# Substitutions in a minibinder against a bacterial tetratricopeptide repeat protein

The target was a bacterial tetratricopeptide repeat protein, possibly just one domain of it: MNERKTMYLSDINPELNSKINNIMCESRQAKTLQERIDGLMKAWDLIPKPATQFVTPTSGLCSEISGRFKELKDYSKALEWINIALEARKTVPDGSTFLWAGIIYYELGDMENAYKYFDLAYKELRYTPFSTEDKKYWQFYKQRKEELNPKKKAKK

The starting design was a 94-residue minibinder: SPQEAYQHEVEFLDAMAKKVAKIRRLAKDPSVPKSDPLFRTGGTRGYLAFVYNRFLREIAGDLPSSQAQELSDRYESLLQQLKDLRKLVKRRPN

The site had two parts. One was a helical stretch of the target running from E124 to T132, with R126 in a loop along the way. The other brought together target T6, Y8, S10 and D11, near the N-terminus, with the loop residue V92. The binder's first helix met the helical stretch through H8, E11, F12 and K19. Its second helix spanned both parts, with P37 and R40 at the N-terminal patch and Y47, V51 and R54 along the helical stretch.

All the structures and changes in binding described here were computed, not measured.

## Round 1: K19L+R40Q+F50M

K19L+R40Q+F50M, placed in the starting design, seemed highly unfavorable to predicted binding. Binder K19, on the first helix, had formed a salt bridge with target E124. On the second helix, R40 had lain against target Y8, hydrogen-bonded to S10 and paired with D11, while F50 only grazed T132.

The variant could not be placed reliably on the target. Leucine and glutamine are uncharged, so neither could have kept its salt bridge. That was a plausible cause, although the three substitutions could not be judged separately.

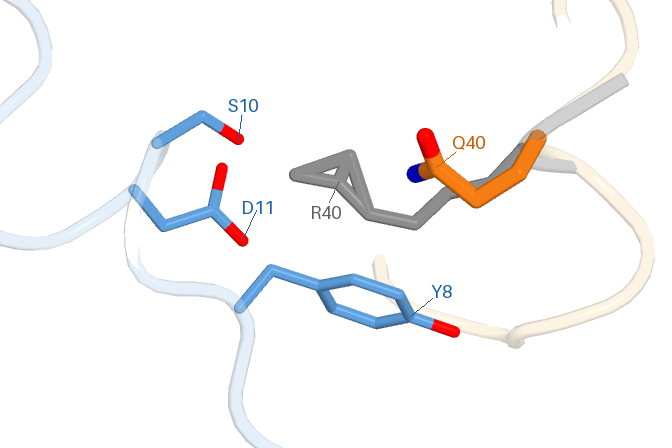
Binder R40Q near target Y8, S10 and D11, overlaid on the earlier pose, with the old side chain gray, the new one orange and target residues blue. The close-ups each come from a single predicted structure, whose polar contacts are dashed; some don't hold up in repeat predictions, and the text doesn't count them.

## Round 2: P37L+V51E+R54E

After P37L+V51E+R54E, the predicted affinity was much lower. All three positions lay on the binder's second helix. P37 had rested against target T6 and V92, and V51 against T128. R54 had reached across S131 and T132, making hydrogen bonds to S131 that included its backbone.

No dependable complex emerged. Glutamate cannot donate hydrogen bonds as arginine does, and at position 51 it put a charge where a nonpolar side chain had been. Either could have hurt, as could the bulkier leucine at 37.

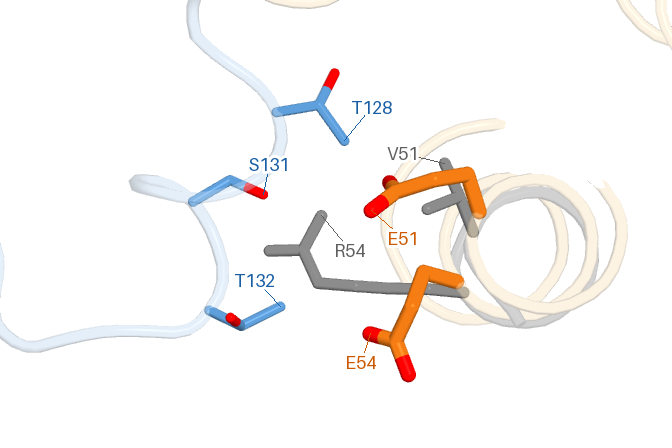
Binder R54E and V51E with target T128, S131 and T132, overlaid on the earlier pose.

## Round 3: H8F+F12M+A15M

Predicted affinity after H8F+F12M+A15M was sharply reduced. These residues followed one face of the binder's first helix, where H8 had leaned on target Y127, F12 had covered L125 and T128, and A15 had just brushed E124 and R126.

The model was unsure where this variant sat. All the new side chains were hydrophobic, so I suspected a problem of shape: a flat ring had become a flexible chain at 12, and a methyl group had grown considerably at 15. No single substitution could be blamed.

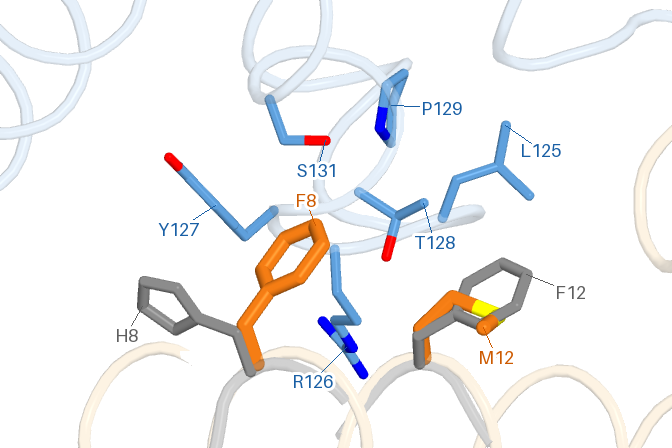
Binder F12M and H8F beside target L125, R126, Y127, T128, P129 and S131, overlaid on the earlier pose.

## Round 4: F12L

The binder carrying F12L alone fell far short of the starting design in predicted binding. With phenylalanine, this first-helix position had sat against target L125 and T128; with leucine, the complex had no well-defined arrangement. Leucine is hydrophobic and comfortable in a helix, but shorter and branched. The likely reading was that this surface needed the reach and broad face of the ring.

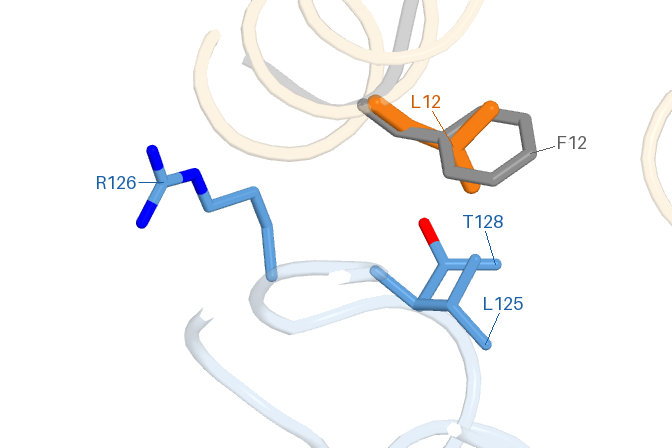
Binder F12L with target L125, R126 and T128, overlaid on the earlier pose.

## Round 5: S31E

As for S31E, the binder was predicted to bind better, and this became the best design so far. Position 31 lay in a binder loop, and neither serine nor glutamate there made a lasting contact with the target. The added charge may have influenced the loop, but the contacts did not explain the gain.

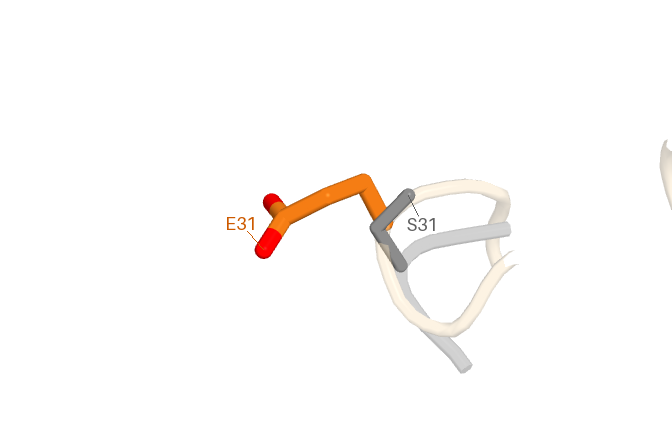
Binder S31E, with no target residue close enough to be drawn.

## Round 6: A15E

For A15E, the computed verdict was much worse than the best design so far. The alanine on the binder's first helix had made only glancing contact with target E124 and R126, and the glutamate variant had no trustworthy placement.

A glutamate might in principle have paired with R126, but it also brought a negative charge near E124 and needed more room. Crowding would fit both this result and the methionine in round 3, though that one had not been tried alone.

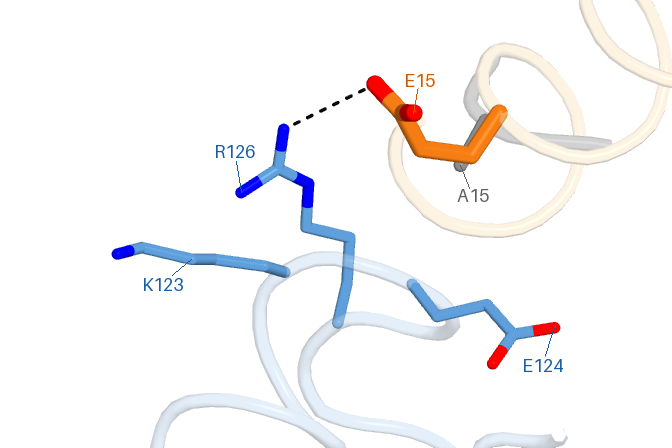
Binder A15E near target K123, E124 and R126.

## Round 7: F12S

F12S, introduced into the best design so far, appeared strongly unfavorable to modelled binding. The binder's ring against target L125 and T128 gave way to a small polar side chain, and the model no longer settled on a complex. Serine offers almost no nonpolar surface to a leucine, so the result agreed with the idea that position 12 had a sizeable hydrophobic space to fill.

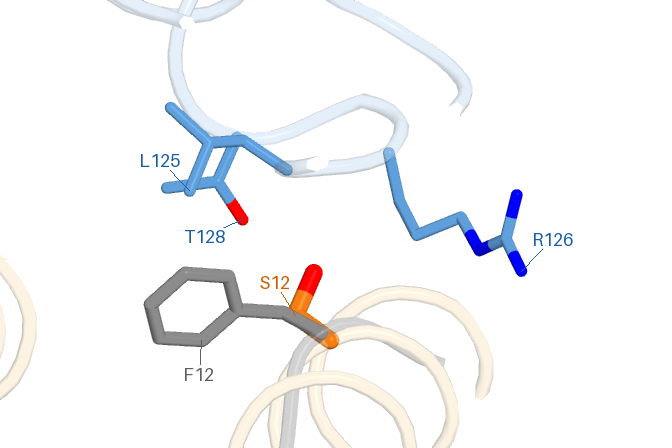
Binder F12S with target L125, R126 and T128, overlaid on the earlier pose.

## Round 8: E11Y

After E11Y, the expected affinity was far lower. Binder E11, on the first helix, had lain alongside R126 in the target's loop, whereas the tyrosine variant could not be positioned with any certainty.

The original contact was packing, with no salt bridge assigned. Even so, an acidic side chain is a natural neighbor for arginine. Tyrosine removed that charge and added a rigid ring, and either change could have been responsible.

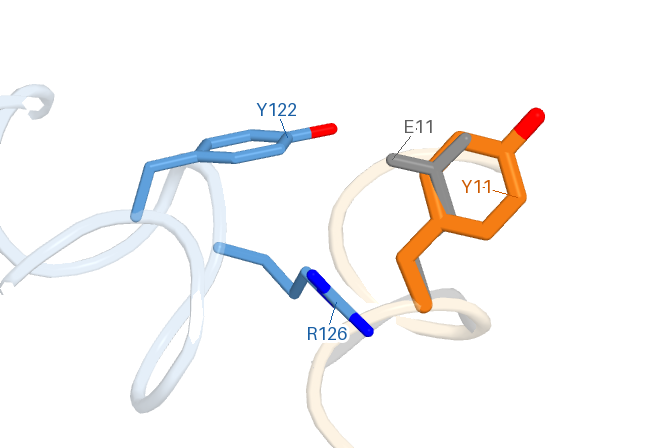
Binder E11Y near target Y122 and R126, overlaid on the earlier pose.

## Round 9: F12L

Computed affinity after F12L, this time in the design containing S31E, was greatly reduced. As in round 4, replacing the binder's phenylalanine over target L125 and T128 left the docking uncertain. Whatever the loop substitution contributed, it did not make up for the missing ring.

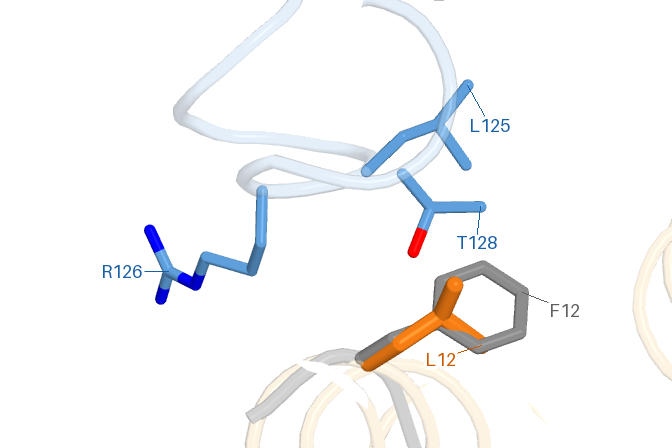
Binder F12L beside target L125, R126 and T128, overlaid on the earlier pose.

## Round 10: R40Y

The binder with R40Y underperformed the best design so far by a wide margin in predicted binding. Here there was a complex to inspect. The tyrosine on the second helix still lay against target Y8 and made a hydrogen bond to D11, but the arginine's salt bridge with D11 and its hydrogen bond to S10 were gone.

I inferred that a neutral, rigid ring was a poor replacement for a long, charged side chain that can donate hydrogen bonds in several directions.

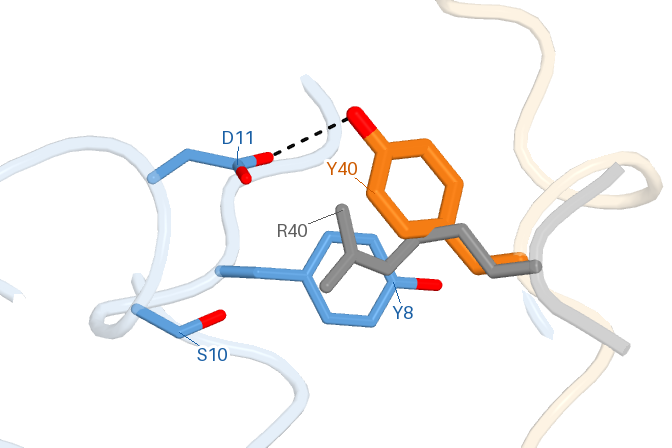
Binder R40Y with target Y8, S10 and D11.

## Round 11: V51A

With V51A, the binder ended up with better predicted binding, and the substitution was kept alongside S31E. Valine on the second helix had pressed against target T128, which alanine only skimmed. The neighbors changed too: binder Y47 now reached T128 and F50 settled against T132, while R54 lost its packing with T132.

Removing the branched side chain may have let the helix seat its aromatic residues more closely, and alanine also favors helices more than valine does. A preference for something small was compatible with round 2, where glutamate had been among the substitutions.

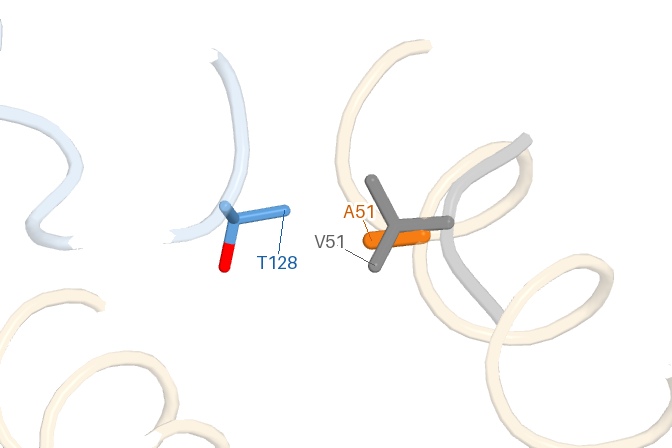
Binder V51A next to target T128.

## Round 12: F12L+Y47F+R54F

The prediction for F12L+Y47F+R54F was far worse. Binder F12 and Y47, from the first and second helices respectively, had shared target L125 and T128, while R54 hydrogen-bonded to S131. The variant gave no convincing bound arrangement.

Y47F removed a hydroxyl and R54F removed the hydrogen-bond donor. However, F12L had already been very damaging on its own, so this round said little about either of the others.

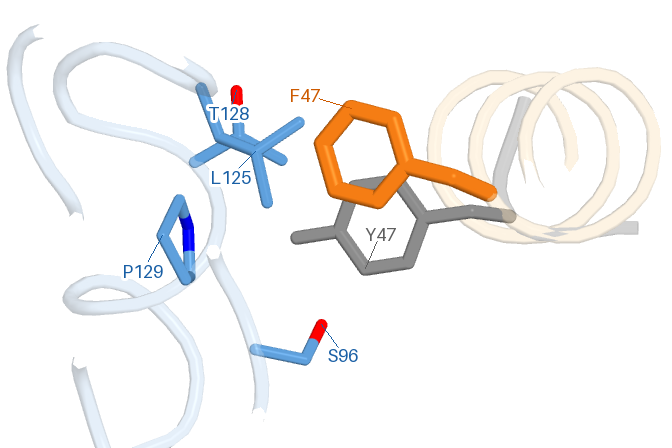
Binder Y47F among target S96, L125, T128 and P129, overlaid on the earlier pose.

## Round 13: D36H

D36H seemed unfavorable to predicted binding in the best design so far. Neither aspartate nor histidine at this second-helix position engaged the target consistently, yet farther along the helix binder F50 lost its contact with target T132. Aspartate often stabilizes the start of a helix, so a small shift in the binder was conceivable, but no direct contact accounted for the loss.

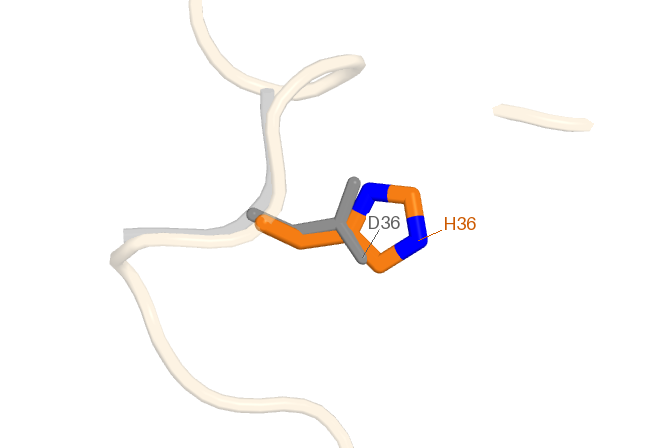
Binder D36H, with no target residue near enough to show.

## Round 14: M16I

After M16I, the modelled affinity was much lower. The methionine on the binder's first helix had lightly touched target E124 and L125, and isoleucine kept only the light touch on L125.

That was a small change in contacts for so large an effect. Isoleucine branches close to the backbone and has less reach, so it may have fitted poorly beside L125 or disturbed the binder's own packing.

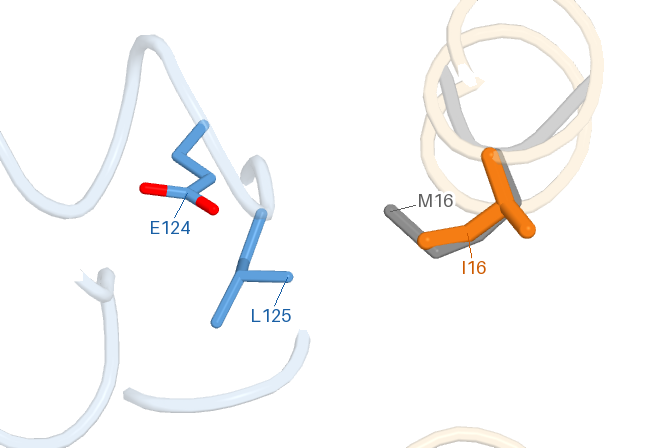
Binder M16I with target E124 and L125.

## Round 15: P37A+L56K+P93K

Predicted affinity after P37A+L56K+P93K was improved, and all three were carried forward. Binder P37 had touched target T6 and V92, whereas alanine held no persistent contact. Position 56 on the second helix and position 93 in a terminal loop had no stable hold on the target before or after.

The N-terminal patch was nevertheless rearranged. Binder R40 gave up target Y8, S10 and D11. In its place, binder S35 hydrogen-bonded to D11, and D36 lay against Y8 and hydrogen-bonded to it. Removing the proline may have allowed the start of the helix to sit differently, but the gain could only be credited to the three together.

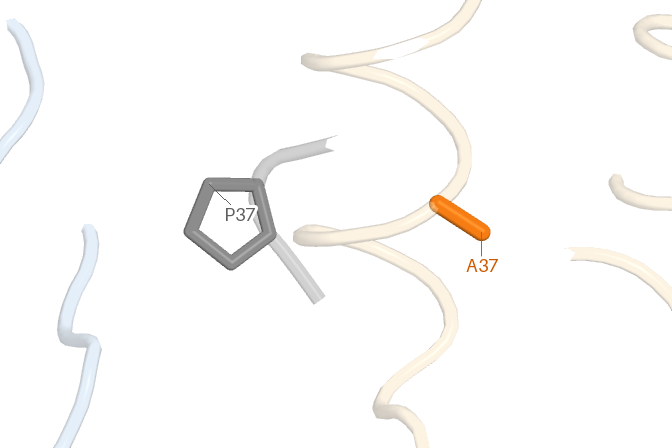
Binder P37A, with the old binder overlaid on the new pose and no target residue close enough to be drawn.

## Round 16: F39V

The binder bearing F39V trailed the best design so far by a long way in computed binding. F39, on the second helix, had nestled among target Y8, V55, T56, R89 and V92. Valine retained only Y8.

The ring had bridged residues from distant parts of the target sequence. Valine was hydrophobic too, but apparently too short to span that pocket.

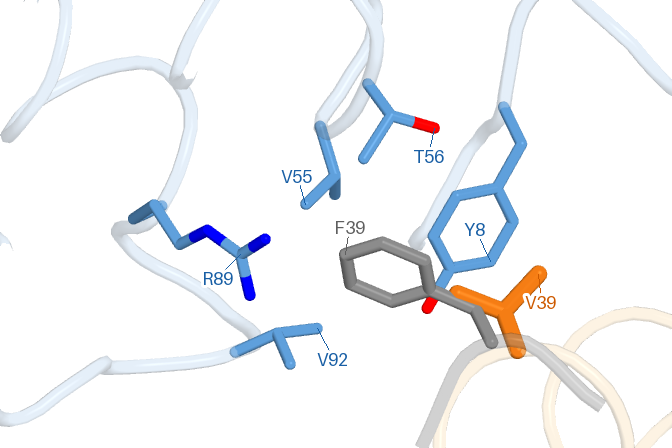
Binder F39V among target Y8, V55, T56, R89 and V92.

## Round 17: R40V

As for R40V, the binder was expected to bind far worse. By now binder R40 had different partners, hydrogen-bonding to the backbone of target T91 and lying along V92. With valine, the model found no reliable placement.

Valine could neither reach as far nor donate a side-chain hydrogen bond. Together with round 10, this suggested that arginine's length and donor groups were useful in both arrangements of the patch.

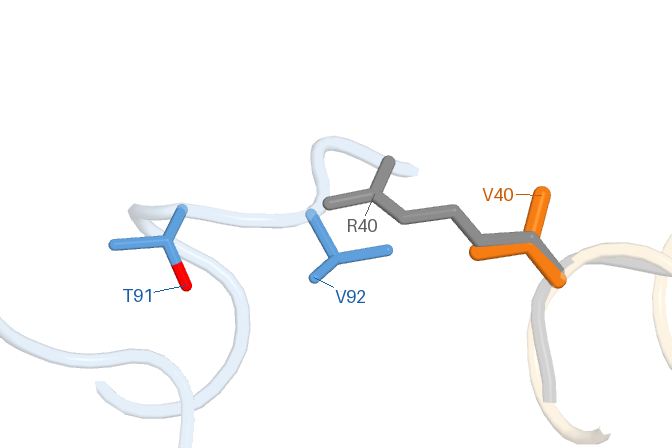
Binder R40V near target T91 and V92, overlaid on the earlier pose.

## The final design

The best design overall came from round 15 and carried S31E+P37A+V51A+L56K+P93K. It was predicted to bind far better than the start, with a confidently modelled interface.

Its sequence was: SPQEAYQHEVEFLDAMAKKVAKIRRLAKDPEVPKSDALFRTGGTRGYLAFAYNRFKREIAGDLPSSQAQELSDRYESLLQQLKDLRKLVKRRKN

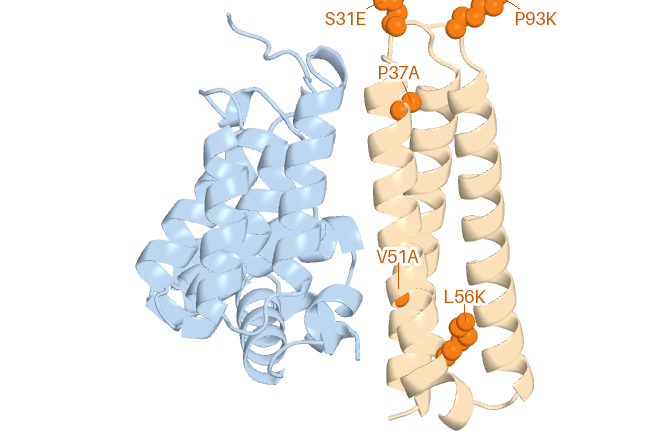
The whole final complex, with the target pale blue, the binder pale orange and side chains that differ from the start as orange spheres.

## What this target wants from a binder

The predictions favored two aromatic anchors on the binder: F12 against target L125 and T128, and F39 in the pocket formed by Y8, V55, T56, R89 and V92. Smaller side chains did poorly at both, even hydrophobic ones. They also favored arginine at binder position 40, which ended up against the target's T91–V92 loop.

Along the target's helical stretch, the preferred binder residues were acidic E11 beside R126, small A15, unbranched M16 against L125, and small A51, which seemed to make room for Y47 on T128. Binder H8 on Y127, K19 paired with E124, Y47 itself and R54 bonded to S131 completed that surface, though none was tested alone. At the N-terminal patch, short polar S35 and D36 supplied hydrogen bonds to target D11 and Y8.

The changes to avoid, by these predictions, were shrinking either anchor, replacing R40 with tyrosine or valine, and introducing tyrosine at 11, glutamate at 15, isoleucine at 16 or histidine at 36.